Changing a nanobody against a Bradyrhizobium DUF6894 domain-containing protein

Target sequence: MAIYYFDLRDGDEIVPDEEGVELRDLLAVQEEAARALAGLSWDSVQNFKGAQSHRMSIEVRDTHGPVMQVRFVFDITRWQ

Starting nanobody, numbered sequentially along its chain: QVQLQESGGGLVQAGGSLRLSCAASGRTFRLYNMGWFRQAPGKEREFVATVRPNGGRTVYADFVKGRFTLSRDNAKNMVYLQMNSLKPEDTAVYYCGASSSLRNVTPLESYKYWGQGTQVTVSS

Backbone model:
């Protein structure tokens, strides 16, 4: 068990996770980050009227530094 | 850091409506969960409603039963709680809170930034 922090990045803006969560291993960390980003991405797509691209990521760190990054890229190319 | 200021409280008769506002400071406002909690005298602060970042999902406490509507305006850094069909038991100080948690957003502990509160009083 270790404590991990899940920072939310959207473009140049970042909101650090000030709470953290204890998780068992890196697989649990990956699943938590992916689940959280998927939910946020779904909400964001619902509100991107007219937008053709967006990038969001969750940057995970522990007390020793960066651990992993999970990224969502929404990019629409219309040919009609 | 996020600073929050509530407004819009007041005295209203049962069945009436009020709209609470929360002004937030900070350019990362759109990336916070923004919630409303309330506290009646002698009781614990309880969850009312929250909205996830980027105008995402809104979660309401069961006692709301469709009477309250939470919205946010990221361009103006504002959060609004439209309260309709007010009852005397809705009387409380209402607090705006901000959370950077990507997990459960109904627990009080997930909110690290708070306003000073605005009093709502519903008379019969």
């Amino acid at each position: 068990m270790a404590i991990y922090y899940f920072d939310l990045r959207d473009g140049d803006e970042i909101v650090p996770d000030e709470e953290g969560v204890e998780l068992r291993d890196l697989l649990a960390v990956q699943e938590e980050a992916a689940r959280a980003l998927a939910g946020l991405s779904w909400d964001s797509v619902q509100n991107f009227k007219g937008a053709q691209s967006h990038r969001m990521s969750i940057e995970v760190r522990d007390t020793h530094g960066p651990v992993m990054q999970v990224r969502f890229v929404f990019d629409i190319t219309r040919w009609q | 850091q996020v600073q929050l200021q509530e407004s819009g409280g007041g005295l209203v008769q049962a069945g009436g409506s009020l709209r609470l506002s929360c002004a937030a400071s900070g350019r990362t406002f759109r990336l916070y969960n923004m919630g409303w909690f309330r506290q009646a005298p002698g009781k614990e602060r309880e969850f009312v409603a929250t909205v996830r970042p980027n105008g995402g999902r809104t979660v309401y406490a069961d006692f709301v039963k469709g009477r309250f509507t939470l919205s946010r305006d990221n361009a103006k850094n504002m959060v609004y709680l439209q309260m309709n069909s007010l009852k005397p038991e809705d009387t409380a100080v209402y607090y705006c809170g901000a959370s950077s948690s990507l997990r459960n957003v109904t627990p009080l502990e997930s909110y690290k930034y708070w306003g000073q509160g605005t009093q709502v009083t519903v008379s019969s």

All structures and effects on binding described here come from computation, and none has been measured.

Step 1. The change L102R, in the binder's CDR3, ranks better than the starting design and becomes the running best. Leucine lies against target F6, L8, A36 and I58. Arginine keeps the F6 and L8 contacts and hydrogen bonds to the target backbone at F6 and V15, while binder S100 gains a bond to the backbone of target E18. Arginine's hydrocarbon stem and polar tip plausibly suit a site where nonpolar side chains adjoin accessible backbone.

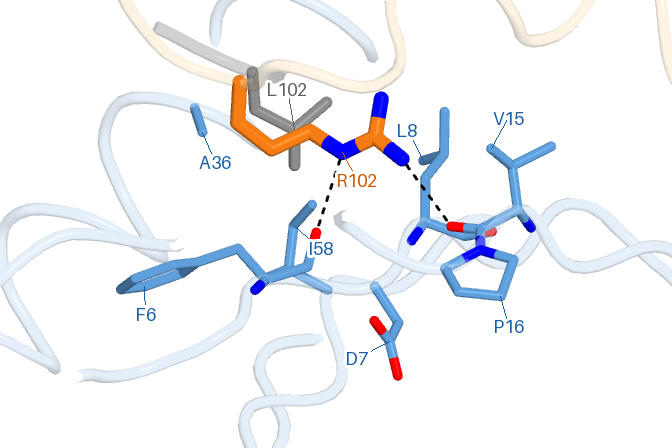
L102R, with the old side chain gray, the new one orange, and target residues including F6, L8 and V15 blue. Here and below, any dashes link polar atoms that lie close in one sampled model; a bond that most other predictions lack is treated as absent in the text.

Step 2. Together, R52G, N54F and R103L rank better, and all are carried forward. In CDR2, F54 trades asparagine's hydrogen bonds to target D10 and N47 for packing against L40, D43 and S44 on a target helix and M56 on a strand. G52 gives up only a glancing contact with target D43. L103 stays against target V21 and E32 without arginine's salt bridge, and binder S100 gains a further hydrogen bond to target E18. Burying the new ring may help, but this step does not separate the changes.

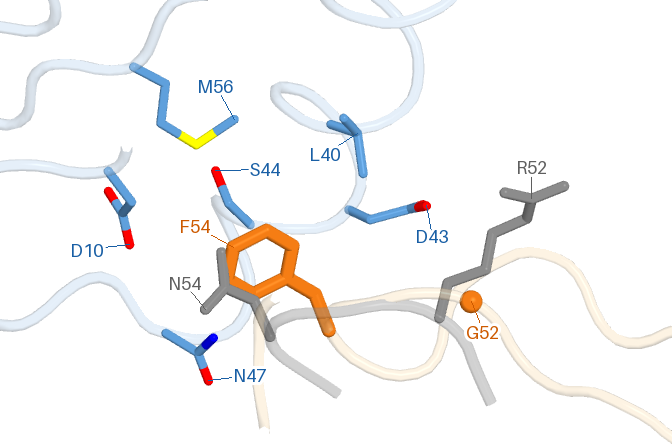
N54F and R52G beside target D10, L40, D43, S44, N47 and M56.

Step 3. F54G ranks far worse than the running best and is dropped. Glycine only grazes target D43 and N47, where phenylalanine covers L40, D43, S44 and M56, and the newest bond from binder S100 to target E18 disappears. The result suggests that the ring's packing matters, although glycine may also loosen the loop.

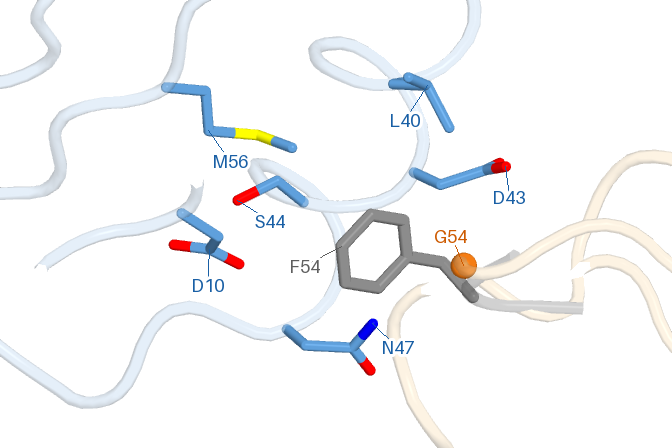
F54G with target L40, D43, S44, N47 and M56.

Step 4. With P53W, R57S and L103R, the design ranks far worse, so the running best stands. Beforehand, binder P53 rests on target L40, binder R57 brushes target D43, and binder L103 meets target V21 and E32. The variant cannot be placed reliably on the target, so its contacts offer no explanation.

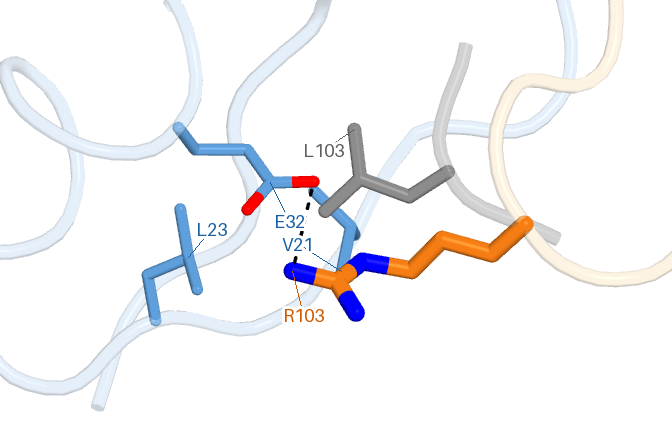
L103R near target V21, L23 and E32.

Step 5. S101F, in CDR3, ranks far worse and is discarded. Serine hydrogen bonds to target E19, whereas phenylalanine lies among target L8, A36, L40 and I58. Binder F54 and R102 pick up contacts, but binder S100 loses its hydrogen bonds to target P16 and E18. The added nonpolar packing apparently cannot make up for disturbing the polar contacts along this target loop.

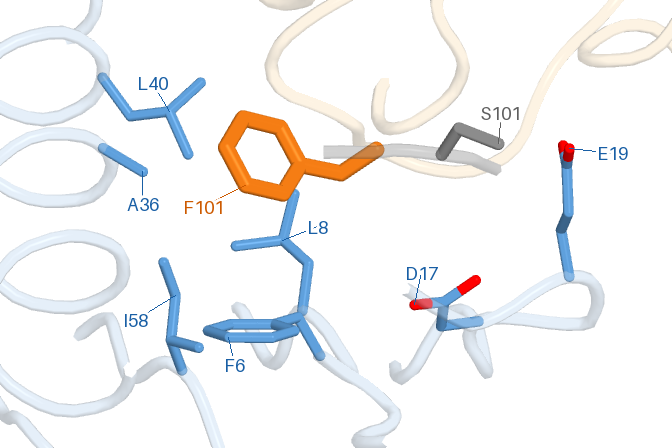
S101F among target L8, E19, A36, L40 and I58.

Step 6. The CDR1 change R30S ranks far worse, and arginine stays. R30 forms salt bridges with D10 and E13 on the target's strands, while serine makes no lasting contact, probably because it is too short to reach. A hydrogen bond from binder S100 to target E18 also goes.

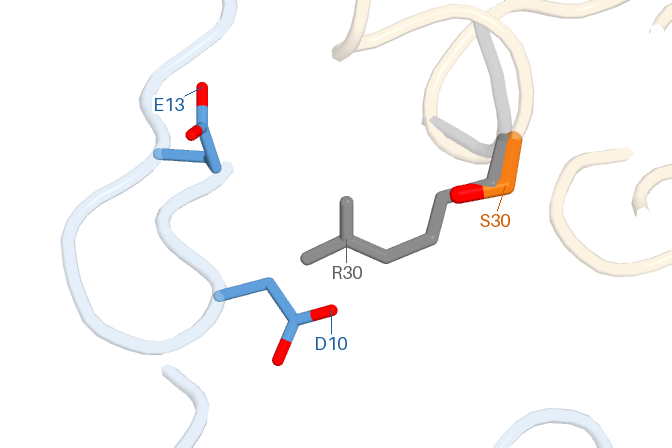
R30S opposite target D10 and E13.

Step 7. Combining P53I, R102Y and L103R gives a design that ranks far worse and is set aside. I53 still touches target L40. Y102 exchanges arginine's bond to the target F6 backbone and its L8 contact for contacts with target E32 and A36, and R103 forms salt bridges with target D17 and E19. Binder S100 loses its bonds to target E18. The lost backbone bonds may contribute, but no single change can be blamed.

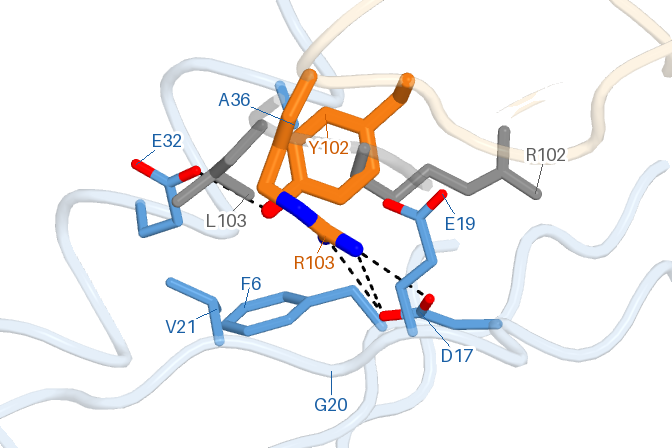
R102Y and L103R with target F6, D17, E19, V21, E32 and A36.

Step 8. T28G, Y32I and Y113K together rank worse, leaving the running best in place. G28 replaces threonine's packing against target E13 and V15 with a hydrogen bond from its backbone to E13, and I32 keeps the contact with target V15. Binder Y113 lies against target E18 and hydrogen bonds to it, but K113 finds no steady partner here. Binder S100 also loses a bond to E18. Losses in either CDR1 or CDR3 could be responsible.

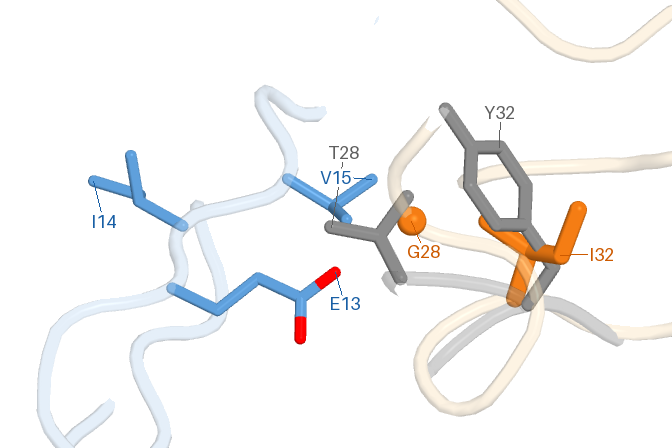
T28G and Y32I along target E13, I14 and V15.

Step 9. A variant carrying R30K, Y32W and P53L ranks far worse and is not kept. The replaced residues supply salt bridges to target D10 and E13 and packing against target V15 and L40. No dependable arrangement of the complex emerges, so the cause remains open.

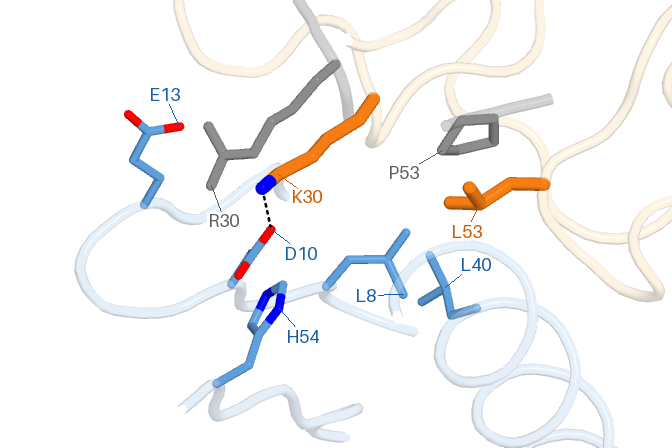
R30K and P53L near target L8, D10, E13 and L40.

Step 10. On its own, S100N ranks worse, so serine remains. Asparagine keeps the hydrogen bond to the target P16 backbone and touches V15 and E18, but no longer bonds to E18. Binder R102 also loses its bond to the target F6 backbone, and binder Y113 its packing against target E18. The larger side chain seems to fit less neatly against the target loop, unsettling other CDR3 contacts.

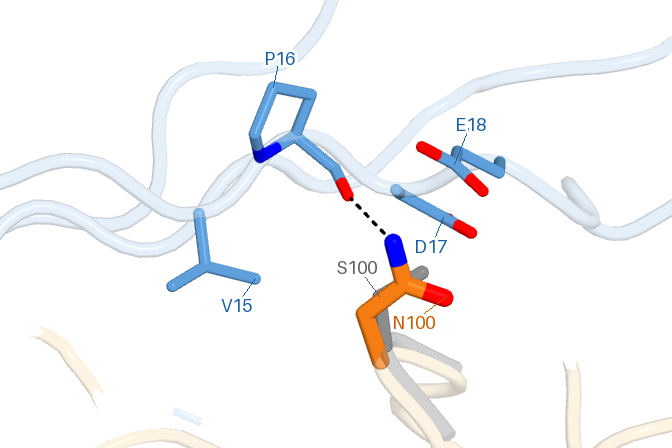
S100N beside target V15, P16, D17 and E18.

Step 11. The reversion R102L ranks about the same, and the running best keeps arginine. Leucine gives up the bond to the target F6 backbone but nestles against F6, L8, L40 and I58. Binder L103 gains contact with target F6, and the backbone of binder F54 bonds to target N47. These gains may offset the loss, and arginine's advantage in step 1 appears to depend on the surrounding sequence.

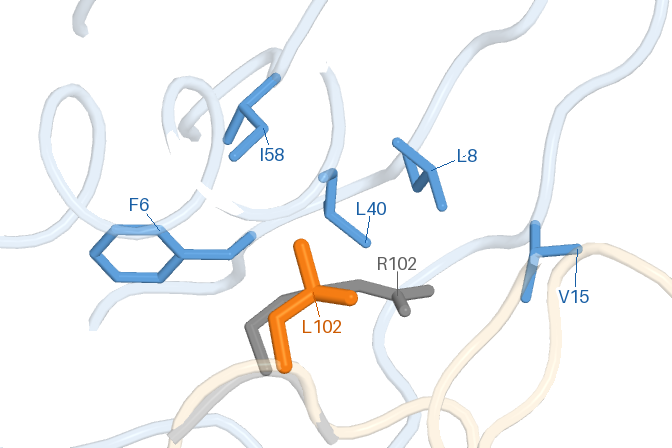
R102L among target F6, L8, V15, L40 and I58.

Step 12. Made together, R30Y, F54Y and Y113K rank better and give the new running best. Y30 replaces arginine's salt bridges with a hydrogen bond to target D10 and reaches target F48. Y54 keeps phenylalanine's contacts, also hydrogen bonds to target D10, and extends its packing to N47 and F48. K113 forms a salt bridge with target E18, which it does not in step 8. The tyrosines may work as a pair around D10 and F48, though their contributions are not separated here. Binder S100 loses its bond to the target E18 side chain, so that bond seems dispensable.

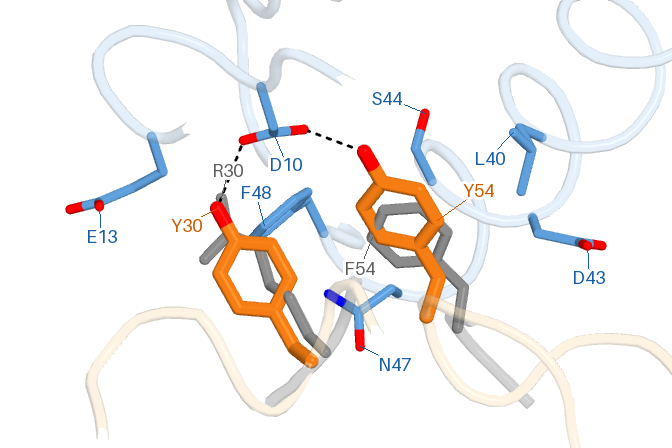
F54Y and R30Y with target D10, E13, L40, N47 and F48.

Step 13. R27H, in CDR1, ranks about level with the running best and is not adopted. Both side chains lie against target E13, with histidine offering a hydrogen bond in place of arginine's salt bridge. A polar partner appears sufficient here, even without a full positive charge.

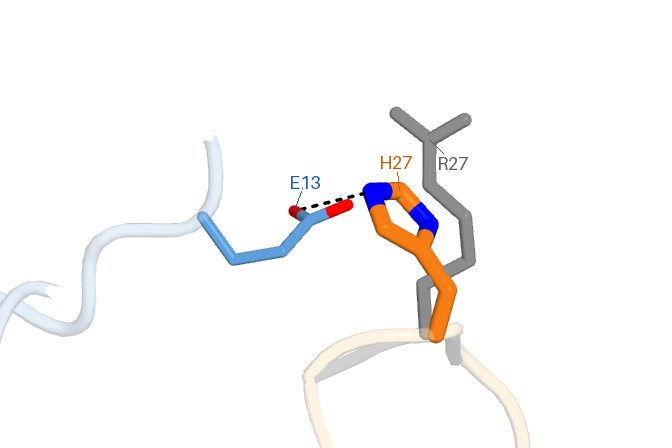
R27H next to target E13.

Step 14. The reversion Y30R ranks far worse, and tyrosine is retained. Arginine restores the salt bridges to target D10 and E13 but loses the contact with target F48. Binder Y54 also stops packing against target N47 and F48, although its backbone gains a bond to N47. This single change shows that Y30 matters in the current design, plausibly by supporting an aromatic cluster with binder Y54 and target F48. Charge pairing is thus not always the favored way to meet an acidic patch.

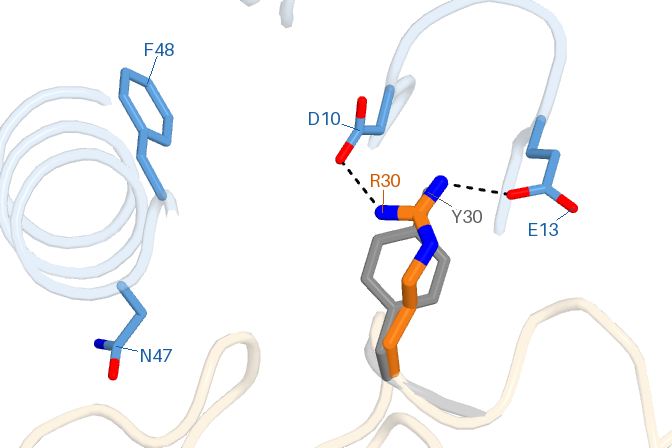
Y30R with target D10, E13, N47 and F48.

Step 15. With Y32R, G56M and S110P, the design ranks far worse, and none is kept. In the running best, Y32 touches target V15, G56 skims target D43, and S110 hydrogen bonds to target E19. Proline lacks serine's hydroxyl and methionine might crowd the target helix, but the variant's placement is too uncertain to support either explanation.

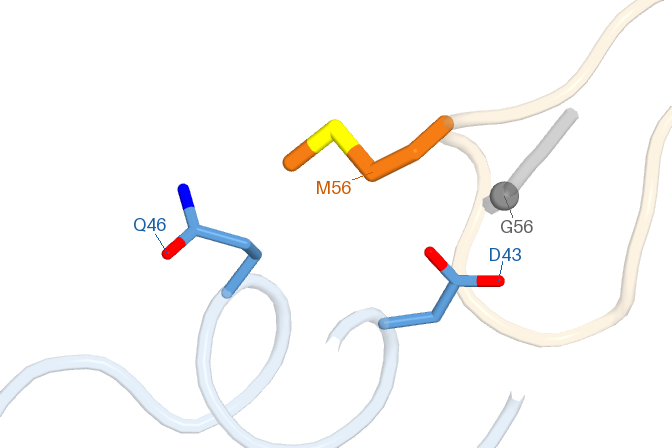
G56M near target D43 and Q46, with the variant laid onto the earlier design's pose.

Step 16. Y32K, S100G and L103G jointly rank far worse and are dropped. K32 still meets target V15. G100 makes only faint contact where serine bonds to the target backbone at P16 and E18, and G103 leaves target V21 and E32 uncovered. Farther away, binder Y30 and Y54 lose target F48, and binder R102 loses its bond to the target V15 backbone. The glycines may both remove contacts and make CDR3 more mobile.

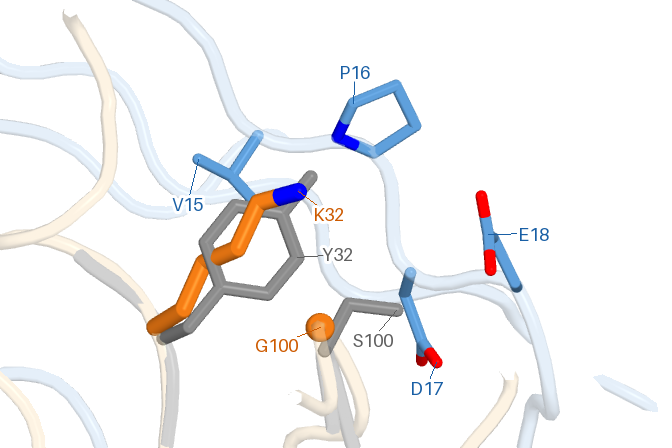
S100G and Y32K beside target V15, P16, D17 and E18.

Step 17. The combination of Y54F, R102I and L103F ranks about the same, so the running best is unchanged. F54 loses the hydrogen bond to target D10, and neither it nor binder Y30 touches target F48. I102 lies against target F6 and I58 without arginine's backbone bonds, while F103 spreads over target F6, V21, E32 and A36. Broader packing at binder position 103 may compensate, and the F48 contacts are evidently not required in every design.

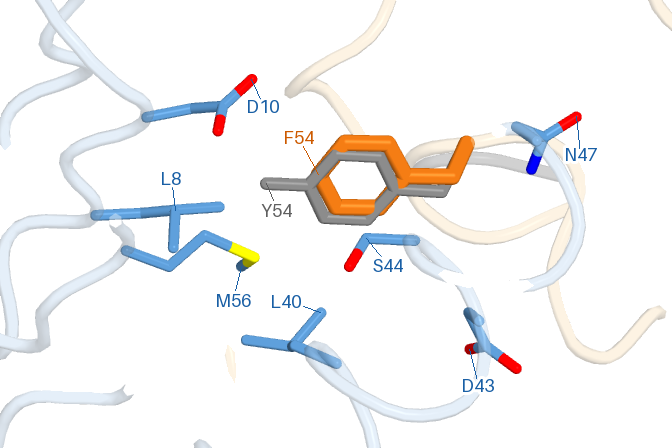
Y54F among target D10, L40, D43, S44, N47 and M56.

Step 18. A design with Y30R, P53W and Y54F ranks far worse and is discarded. W53 reaches target L8, A36 and L40, but F54 is left touching only target L40. R30 pairs with target D10 without reaching F48, and binder K113 loses its salt bridge to target E18. Tryptophan may displace the neighboring ring, though Y30R alone already causes a large drop in step 14.

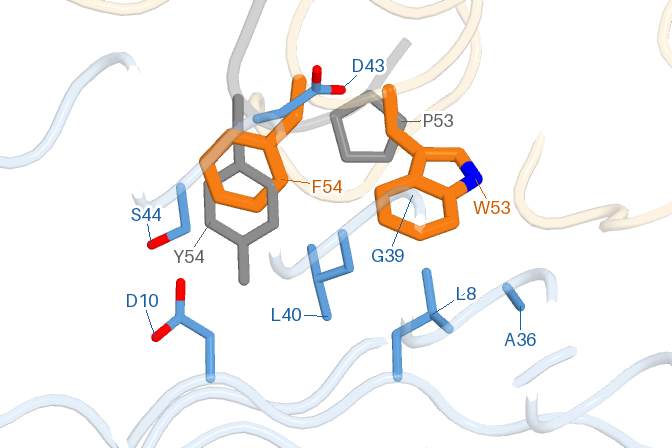
Y54F and P53W with target L8, D10, A36, L40, D43 and S44.

Step 19. S100Y, S101F and S110E rank far worse as a group and are not carried forward. The serines' hydrogen bonds to target P16, E18 and E19 vanish, and the binder shifts on the target. Y100 instead bonds to the target F6 backbone and touches D17, F101 only brushes target F6 and A36, and E110 has no stable partner. CDR1 loses some packing against target D10, E13 and F48. Bulky rings and an added negative charge probably suit this acidic loop poorly.

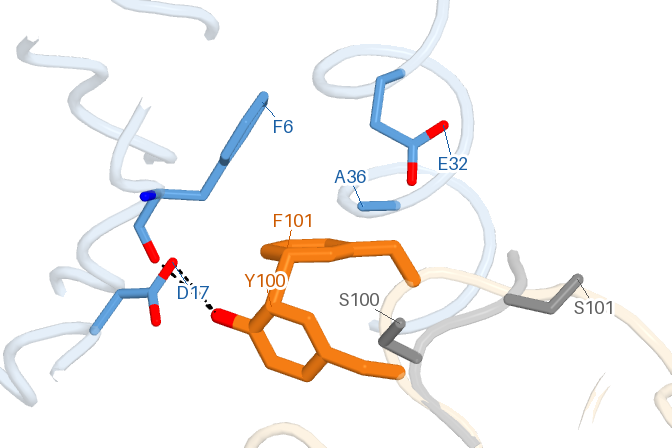
S100Y and S101F near target F6, D17, E32 and A36, with the old binder laid onto the new pose.

The best design overall is the one from step 12, which differs from the start by R30Y, R52G, N54Y, L102R, R103L and Y113K. It ranks far better than the starting nanobody, and its interface is predicted with confidence.

Final sequence: QVQLQESGGGLVQAGGSLRLSCAASGRTFYLYNMGWFRQAPGKEREFVATVGPYGGRTVYADFVKGRFTLSRDNAKNMVYLQMNSLKPEDTAVYYCGASSSRLNVTPLESYKKWGQGTQVTVSS

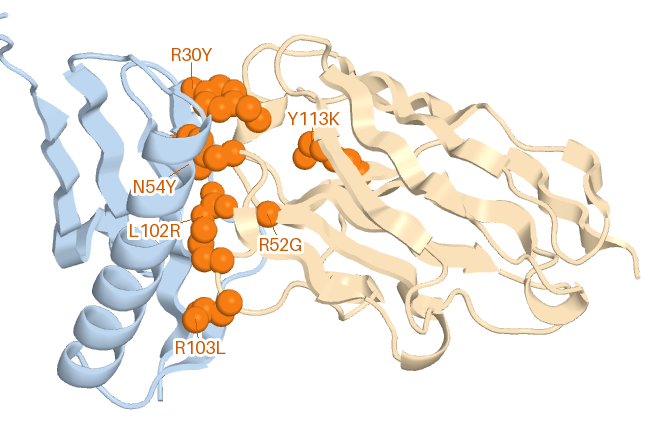
The whole final complex, with the target pale blue, the binder pale orange, and side chains that differ from the start as orange spheres.

Against this target, the predictions favor aromatic side chains at binder positions 30 and 54. Tyrosines there share target D10 and F48, and the ring at 54 also covers the target helix from L40 to N47. Phenylalanine can serve at 54 in some combinations. In CDR3, the predictions favor small hydrogen-bonding serines at 100 and 101, facing the target loop from P16 to E19. Binder S110 joins them, though it is never changed alone.

There is more latitude at binder position 102, where arginine or leucine can cover target F6 and L8, and at 27, where arginine or histidine can meet target E13. The best-ranked designs also place leucine or phenylalanine at 103 against target V21 and E32, and carry K113 opposite target E18, although neither preference is isolated.

The predictions argue against removing the ring at binder position 54, shortening 30 to serine, returning 30 to arginine in the final design, or enlarging 100 or 101. Every variant that replaces binder P53 also ranks far worse, always alongside other changes, so keeping proline is the cautious choice. New salt bridges or nonpolar contacts are best weighed against the aromatic packing and backbone hydrogen bonds they may disturb.